Client: The target is a transposase family protein from Lactobacillaceae.

Target sequence: MSVLGIPDHNIKVAFVRHEYRGNGVRRRQYHVIDAELTYRLTRCPLCGFEALHPNGFYTAHVRVLNGVEMPTVIDLHKQRWRCHNCYHTVSAKTPLVQPNHTIAAHMTERIMKLAHERLPVKTITRIIGISASSVQRIIDQNLKLR

Starting minibinder: QSERYREYARLALVILAAFAGGDPDKALEDVLKAIGKGFTKESYEEAKKALKKVENKEAANFAIQILEVVWKQQ

The two are predicted to dock like this:
């Protein structure tokens, strides 16, 4: 049932703090959750050789739902590995967020549910706590409204 | 200072609800009751115990980690 229930016991929270982020009028206080994602990985997913070695971390800034006015971001430090056979770099994966996305998957699901209920984008923006353009982009990219 | 603990405890609870996808009504009520008792070792341990009863164990584990960090940061 890990697809359903264990999105990531490999994530360890290090600390939580408030921090101002953003520019100009969008500068506001955030709950920042500092967390690390790592696990044992030795077989390269590209070439199949047991040649992966730890190769630093990459920080993803992942927006998550929280239901409060102050937005929440996880600064997720994702373990990287380098294959010494094919030289491909691999980043740790988590169901919390798709690769190269800054919005947690559950936020996308919540936005699409609200959109299916025909709530206006302005209302969805207020509930979710991200910009109206981001909400509209997510709806357009995940269009199953009809 | 105890206001900060309450705020982070509420954050952990909201994150749990966001990840759960279901309705953890009873366990959620127990967490809220524990948090409402104030900033004590007893209420913190009670909140963690209530979170362990939540069906979505991954969301509960993440929320517990947040509470643990907040407790240590006091």
């Amino acid at each position: 049932m890990s697809v359903l229930g264990i999105p990531d016991h490999n994530i360890k929270v290090a600390f939580v703090r408030h921090e101002y982020r953003g520019n100009g009028v969008r500068r506001r206080q955030y709950h920042v959750i500092d967390a690390e994602l790592t696990y044992r990985l030795t077989r390269c997913p590209l070439c199949g050789f047991e040649a992966l070695h730890p190769n630093g971390f990459y920080t993803a800034h992942v927006r998550v739902l929280n239901g409060v006015e102050m937005p929440t971001v996880i600064d997720l430090h994702k373990q990287r590995w380098r294959c010494h056979n094919c030289y491909h770099t691999v980043s740790a994966k988590t169901p919390l967020v798709q690769p190269n996305h800054t919005i947690a998957a559950h936020m996308t699901e919540r936005i699409m549910k609200l959109a299916h209920e025909r709530l206006p984008v302005k209302t969805i923006t207020r509930i979710i706590g991200i910009s109206a353009s981001s909400v509209q982009r997510i709806i357009d990219q995940n269009l199953k409204l009809r | 200072q105890s206001e900060r603990y309450r705020e982070y405890a509420r954050l952990a609870l909201v994150i749990l609800a966001a990840f759960a996808g279901g309705d953890p009504d009873k366990a959620l009520e127990d967490v809220l009751k524990a948090i409402g008792k104030g900033f004590t070792k007893e209420s913190y341990e009670e909140a963690k115990k209530a979170l362990k009863k939540v069906e979505n164990k991954e969301a509960a584990n993440f929320a517990i980690q947040i509470l643990e960090v907040v407790w240590k940061q006091q």

Consultant: All structures and binding changes here are computed predictions, unconfirmed by measurement.

Client: True or false: the N56D/E58H/V69I variant is predicted to outperform our template, the starting design.

Consultant: False, it is predicted to underperform. In the template's fourth helix, Glu58 lies against the target's Gly5–Pro7 loop and Val69 against its Val13–Phe15 strand, while binder Asn56 makes no lasting contact. The variant cannot be placed reliably, so the cause is unclear.

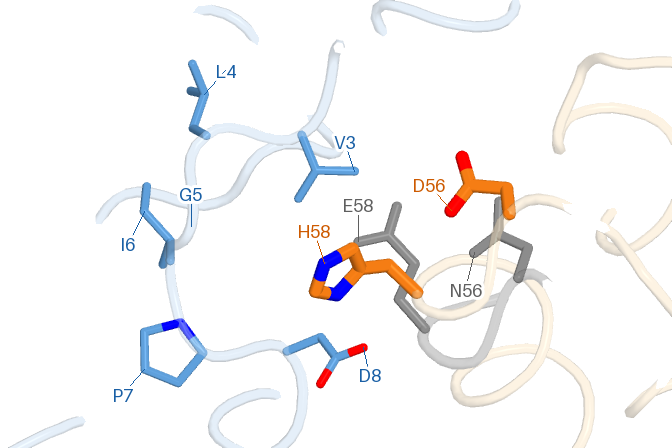
E58H and N56D near target Gly5 to Pro7, with old side chains gray, new ones orange and target residues blue. Throughout, dashed lines are the polar contacts of just the one model drawn; the description keeps to bonds found in a majority of the models.

Client: Say what E7Q/L11H/V69G does to the interaction.

Consultant: It loosens the modelled interaction. In the binder's first helix, Glu7 hydrogen-bonds to target His18, and Leu11 rests on target His31 and Thr72. No dependable pose emerges, but giving up the binder's nonpolar Leu11 and Val69 plausibly costs packing.

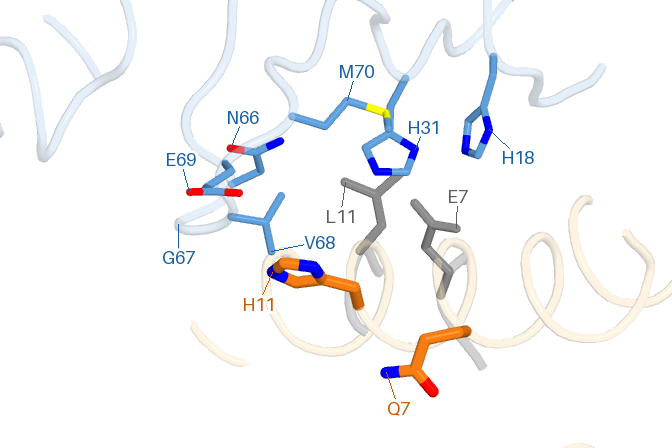
L11H and E7Q, overlaid on the earlier pose, near target His18 and His31.

Client: If we make A18T/E58A/F62L, do we lose predicted affinity?

Consultant: No, we gain it, and this becomes the template. The binder shifts. Its Ala18 only grazes the target, whereas Thr18 meets target Val64, Leu65 and Ile103 and hydrogen-bonds to Leu65's backbone. Threonine's methyl and hydroxyl seem suited to a greasy patch with exposed backbone. Binder positions 58 and 62 leave their old partners for target Leu96. No single mutation can take the credit.

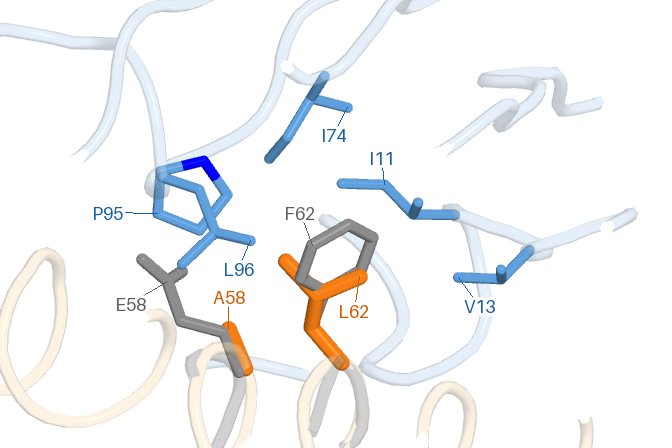
E58A and F62L, with the old binder overlaid on the new pose, near target Ile74 and Leu96.

Client: Is A58Y harmful or helpful to the complex?

Consultant: Neither; it is predicted to be roughly neutral, so the template keeps Ala58. Tyrosine retains alanine's contact with target Leu96 and adds Asp8, His9 and Pro95. Packing against target Arg110 and Arg126 is lost elsewhere, perhaps cancelling the gain.

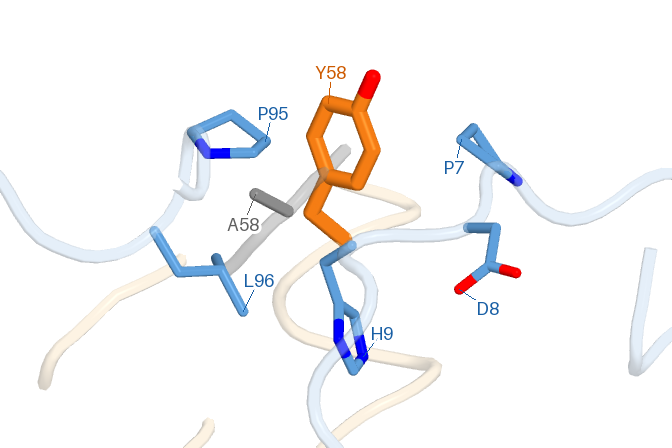
A58Y beside target Asp8, His9, Pro95 and Leu96.

Client: Does V14D/N61D weaken or strengthen binding?

Consultant: It strengthens predicted binding, and both mutations carry forward. Binder position 14 trades target Leu65 for Asn66, a more natural neighbour for polar aspartate. Binder Asp61 keeps asparagine's hydrogen bond to target His9, which its charge may reinforce. Binder Ile66 also regains contact with target Ile33. Either mutation could be responsible.

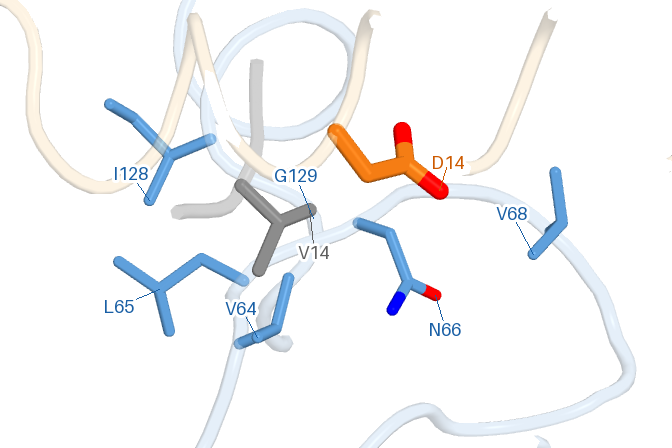
V14D beside target Leu65 and Asn66.

Client: True or false: E7P/Y8Q/D14N/D61L is expected to bind better than the template.

Consultant: False, it is expected to do far worse. Binder positions 7 and 8 both let go of target His31, and Asn14 only brushes the target's Asn66 loop. Binder Leu61 still touches target His9, but its side chain cannot hydrogen-bond. Proline may also distort the first helix, so there are several suspects.

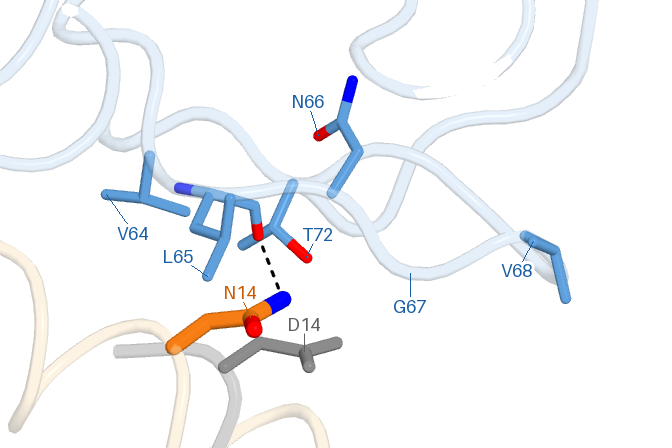
D14N near target Leu65, Asn66, Gly67 and Thr72.

Client: Say what F19L/Q73K does to the interaction.

Consultant: It greatly loosens the predicted interaction. Binder Phe19 nestles among target Val62, Ile74, Leu96 and Ile103; leucine loses that packing and shows just a backbone hydrogen bond to target His106. Binder Lys73 keeps glutamine's bond to the target's Val16 backbone but leaves Phe15. An underfilled hydrophobic pocket is a likely cause, though the pair doesn't isolate it.

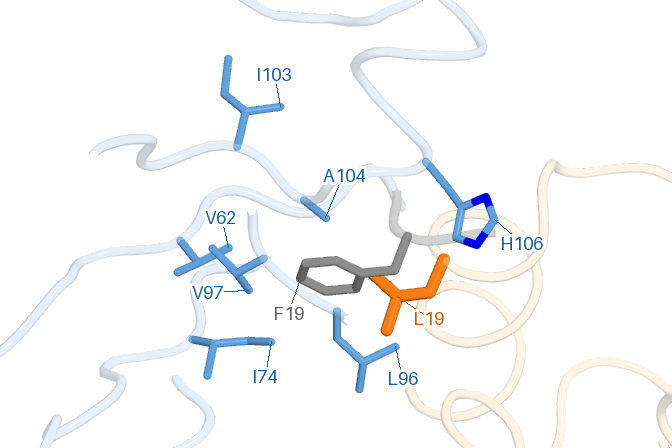
F19L among target Val62, Ile74, Leu96, Ile103 and His106.

Client: If we make I15V, do we lose affinity?

Consultant: No, predicted affinity rises, and Val15 joins the template. Isoleucine touches target Ile33, Val64 and Ile74, while valine keeps only Val64. Meanwhile, binder Leu62 gains target Ile11. Trimming one carbon may let the helices settle more comfortably, even though this residue touches less.

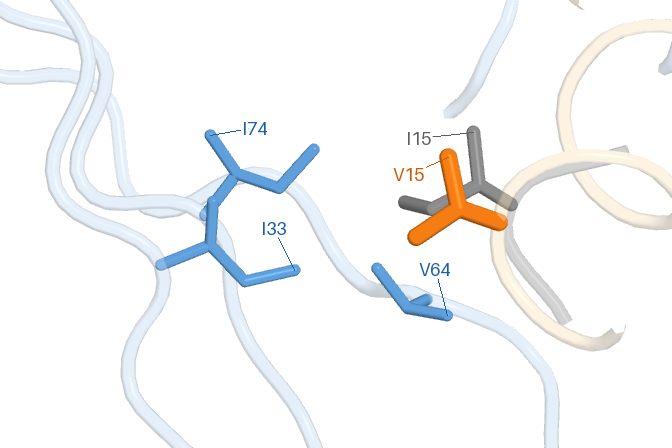
I15V beside target Ile33, Val64 and Ile74.

Client: Is D30S/K53Q harmful or helpful?

Consultant: Harmful, by prediction. These positions, in the binder's second and third helices, have no persistent target contact before or after, so the contacts don't explain it.

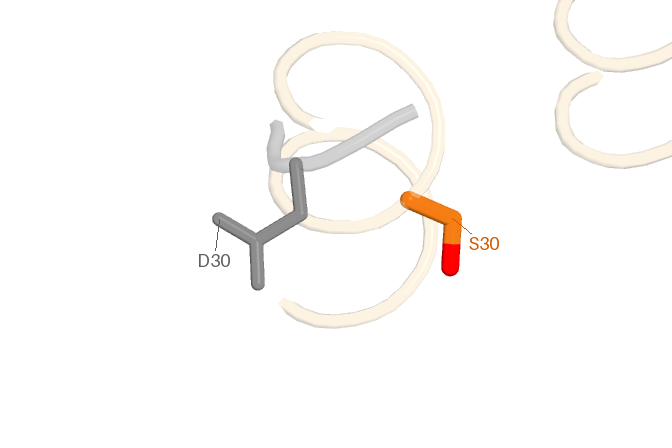
D30S, with the old binder overlaid on the new pose and no target residue near enough to draw.

Client: Does A17R/A59V/V70L weaken or strengthen binding?

Consultant: It weakens computed binding. Binder Arg17 grazes target Leu65, where alanine has no regular partner, and binder Val59 skims target Leu96 much as alanine does. Binder Leu70 sits more fully on target Val16 than valine does. None of this accounts for the decline.

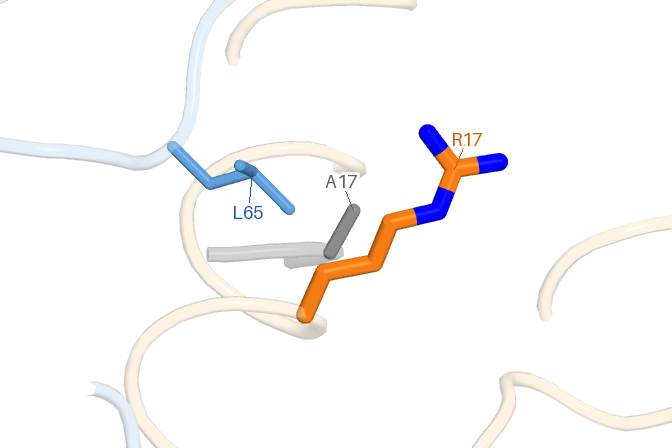
A17R near target Leu65.

Client: True or false: Y8N would outperform the template.

Consultant: False, the two are predicted to tie, and the binder keeps Tyr8. In this template the tyrosine has no stable hold on the target, and asparagine only brushes target His31, so the ring appears dispensable.

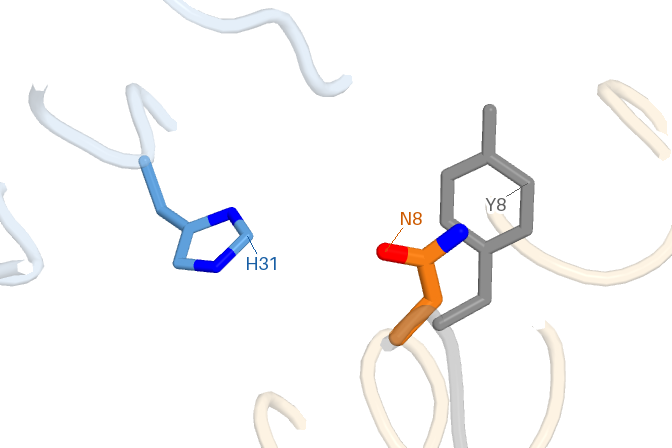
Y8N near target His31.

Client: Say what A9G/A17R/K53Q/V70L does to the interaction.

Consultant: It tightens the modelled interaction, and all four enter the template. Binder positions 9, 17 and 53 make no sustained target contact before or after. The binder's longer Leu70 settles onto target Val16, which valine scarcely reaches, and its Asp14 picks up target Leu65. That packing may help, but A17R, K53Q and V70L each appear in a losing variant too, so the combination seems to matter.

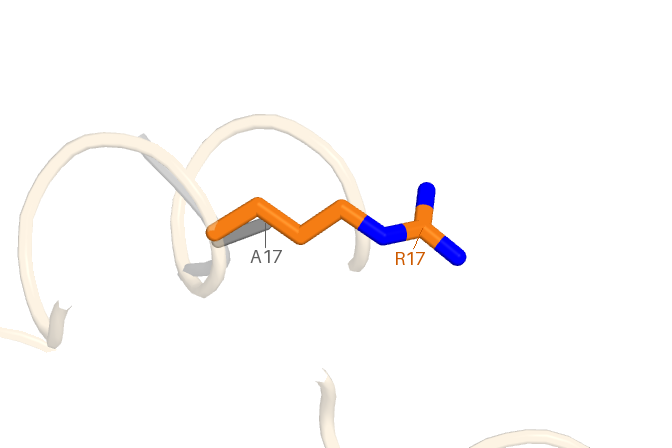
A17R, with no target residue close enough to show.

Client: If we make F19Y/E55G/D61L/L62I, do we lose affinity?

Consultant: Yes, predicted affinity falls sharply, and the variant has no trustworthy pose. Template Phe19 sits against target Ile74, Leu96 and Ala104, where tyrosine's hydroxyl might be hard to bury, and D61L would remove the hydrogen bond to target His9. Template Leu62 touches the target only lightly, and Glu55 has no regular partner there. The blame can't be apportioned.

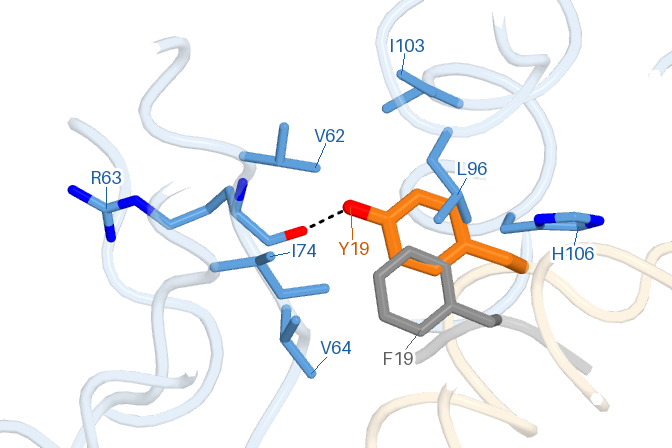
F19Y among target Val62, Ile74, Leu96 and His106.

Client: Is F19Q harmful or helpful?

Consultant: Very harmful in the prediction. Glutamine touches target Leu96 and hydrogen-bonds to its backbone, but loses phenylalanine's contacts with target Ile74, Ala104 and His106. Binder Glu7 also loses its bond to target His18. This single mutation isolates position 19, suggesting that a new hydrogen bond cannot replace a nonpolar ring in this pocket.

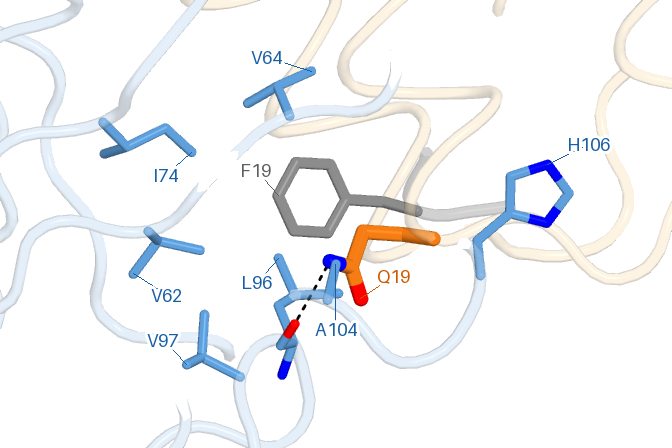
F19Q among target Ile74, Leu96, Ala104 and His106.

Client: Does K57I/L62Q/Q65E weaken or strengthen binding?

Consultant: It weakens predicted binding greatly, leaving no reliable pose. Template Gln65 hydrogen-bonds to the backbone of target Ile11 and Val13. Its amide can both donate and accept, whereas charged glutamate only accepts and may fit that strand poorly. L62Q puts a polar group near hydrophobic target residues, and template Lys57 merely skims target Leu4 and Gly5. Any of the three could contribute.

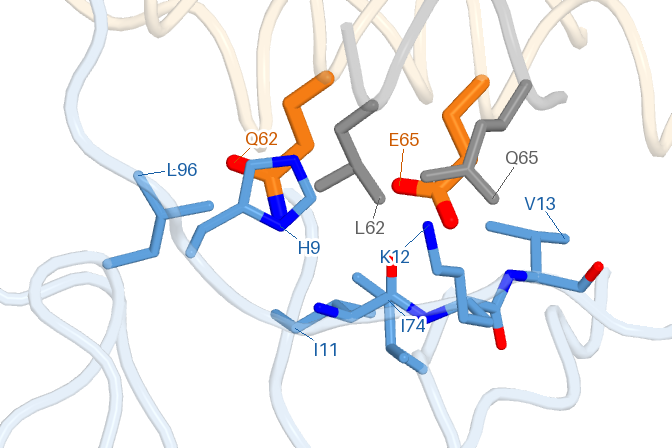
L62Q and Q65E, overlaid on the earlier pose, near target Ile11, Val13 and Ile74.

Client: True or false: E7D/V15Y/L62A would bind better than the template.

Consultant: False, it is predicted to fall far behind. Without a credible pose, the reasons are guesses. Binder Asp7 may be too short for glutamate's bond to target His18, tyrosine may crowd valine's place against target Val64, and alanine may leave a gap where leucine lightly meets target Ile11 and Ile74.

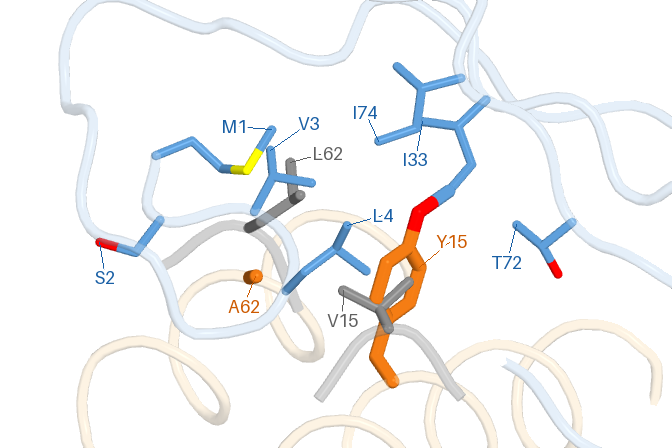
L62A and V15Y near target Ile33, Thr72 and Ile74.

Client: Which design comes out best overall?

Consultant: The template carrying A9G/V14D/I15V/A17R/A18T/K53Q/E58A/N61D/F62L/V70L. It is predicted to bind far better than the start, with a confidently modelled interface.

Its sequence: QSERYREYGRLALDVLRTFAGGDPDKALEDVLKAIGKGFTKESYEEAKKALKQVENKAAADLAIQILEVLWKQQ

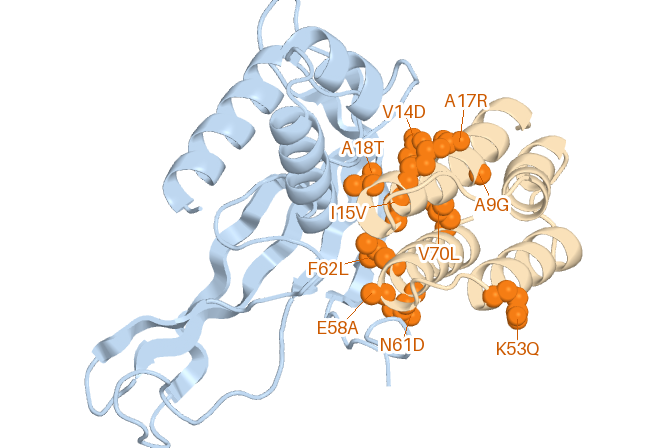
The final complex, with the target pale blue, the binder pale orange and side chains that differ from the start as orange spheres.

Client: What does this target want from a binder?

Consultant: The predictions favor two helices combining hydrophobic packing with well-placed hydrogen bonds. On the binder's first helix, the clearest evidence supports aromatic Phe19 against target Ile74 and Leu96, and compact Val15 against target Val64. Around them, binder Thr18 and Asp14 offer small polar groups to the target's Leu65–Asn66 loop, while binder Glu7 bonds to target His18 and Leu11 covers target His31.

On the fourth helix, support comes mostly from grouped mutations. The favored binder has Asp61 bonding to target His9, and the amides of Gln65 and Gln73 bonding to the backbone of the target's Ile11–Val16 strand. Its nonpolar Ile66, Val69 and Leu70 lie along that strand, and alanine suffices at 58.

The predictions discourage a smaller or more polar residue at binder position 19 and extra bulk at 15. More tentatively, they argue against disturbing the hydrogen bonds from binder positions 7, 61 and 65.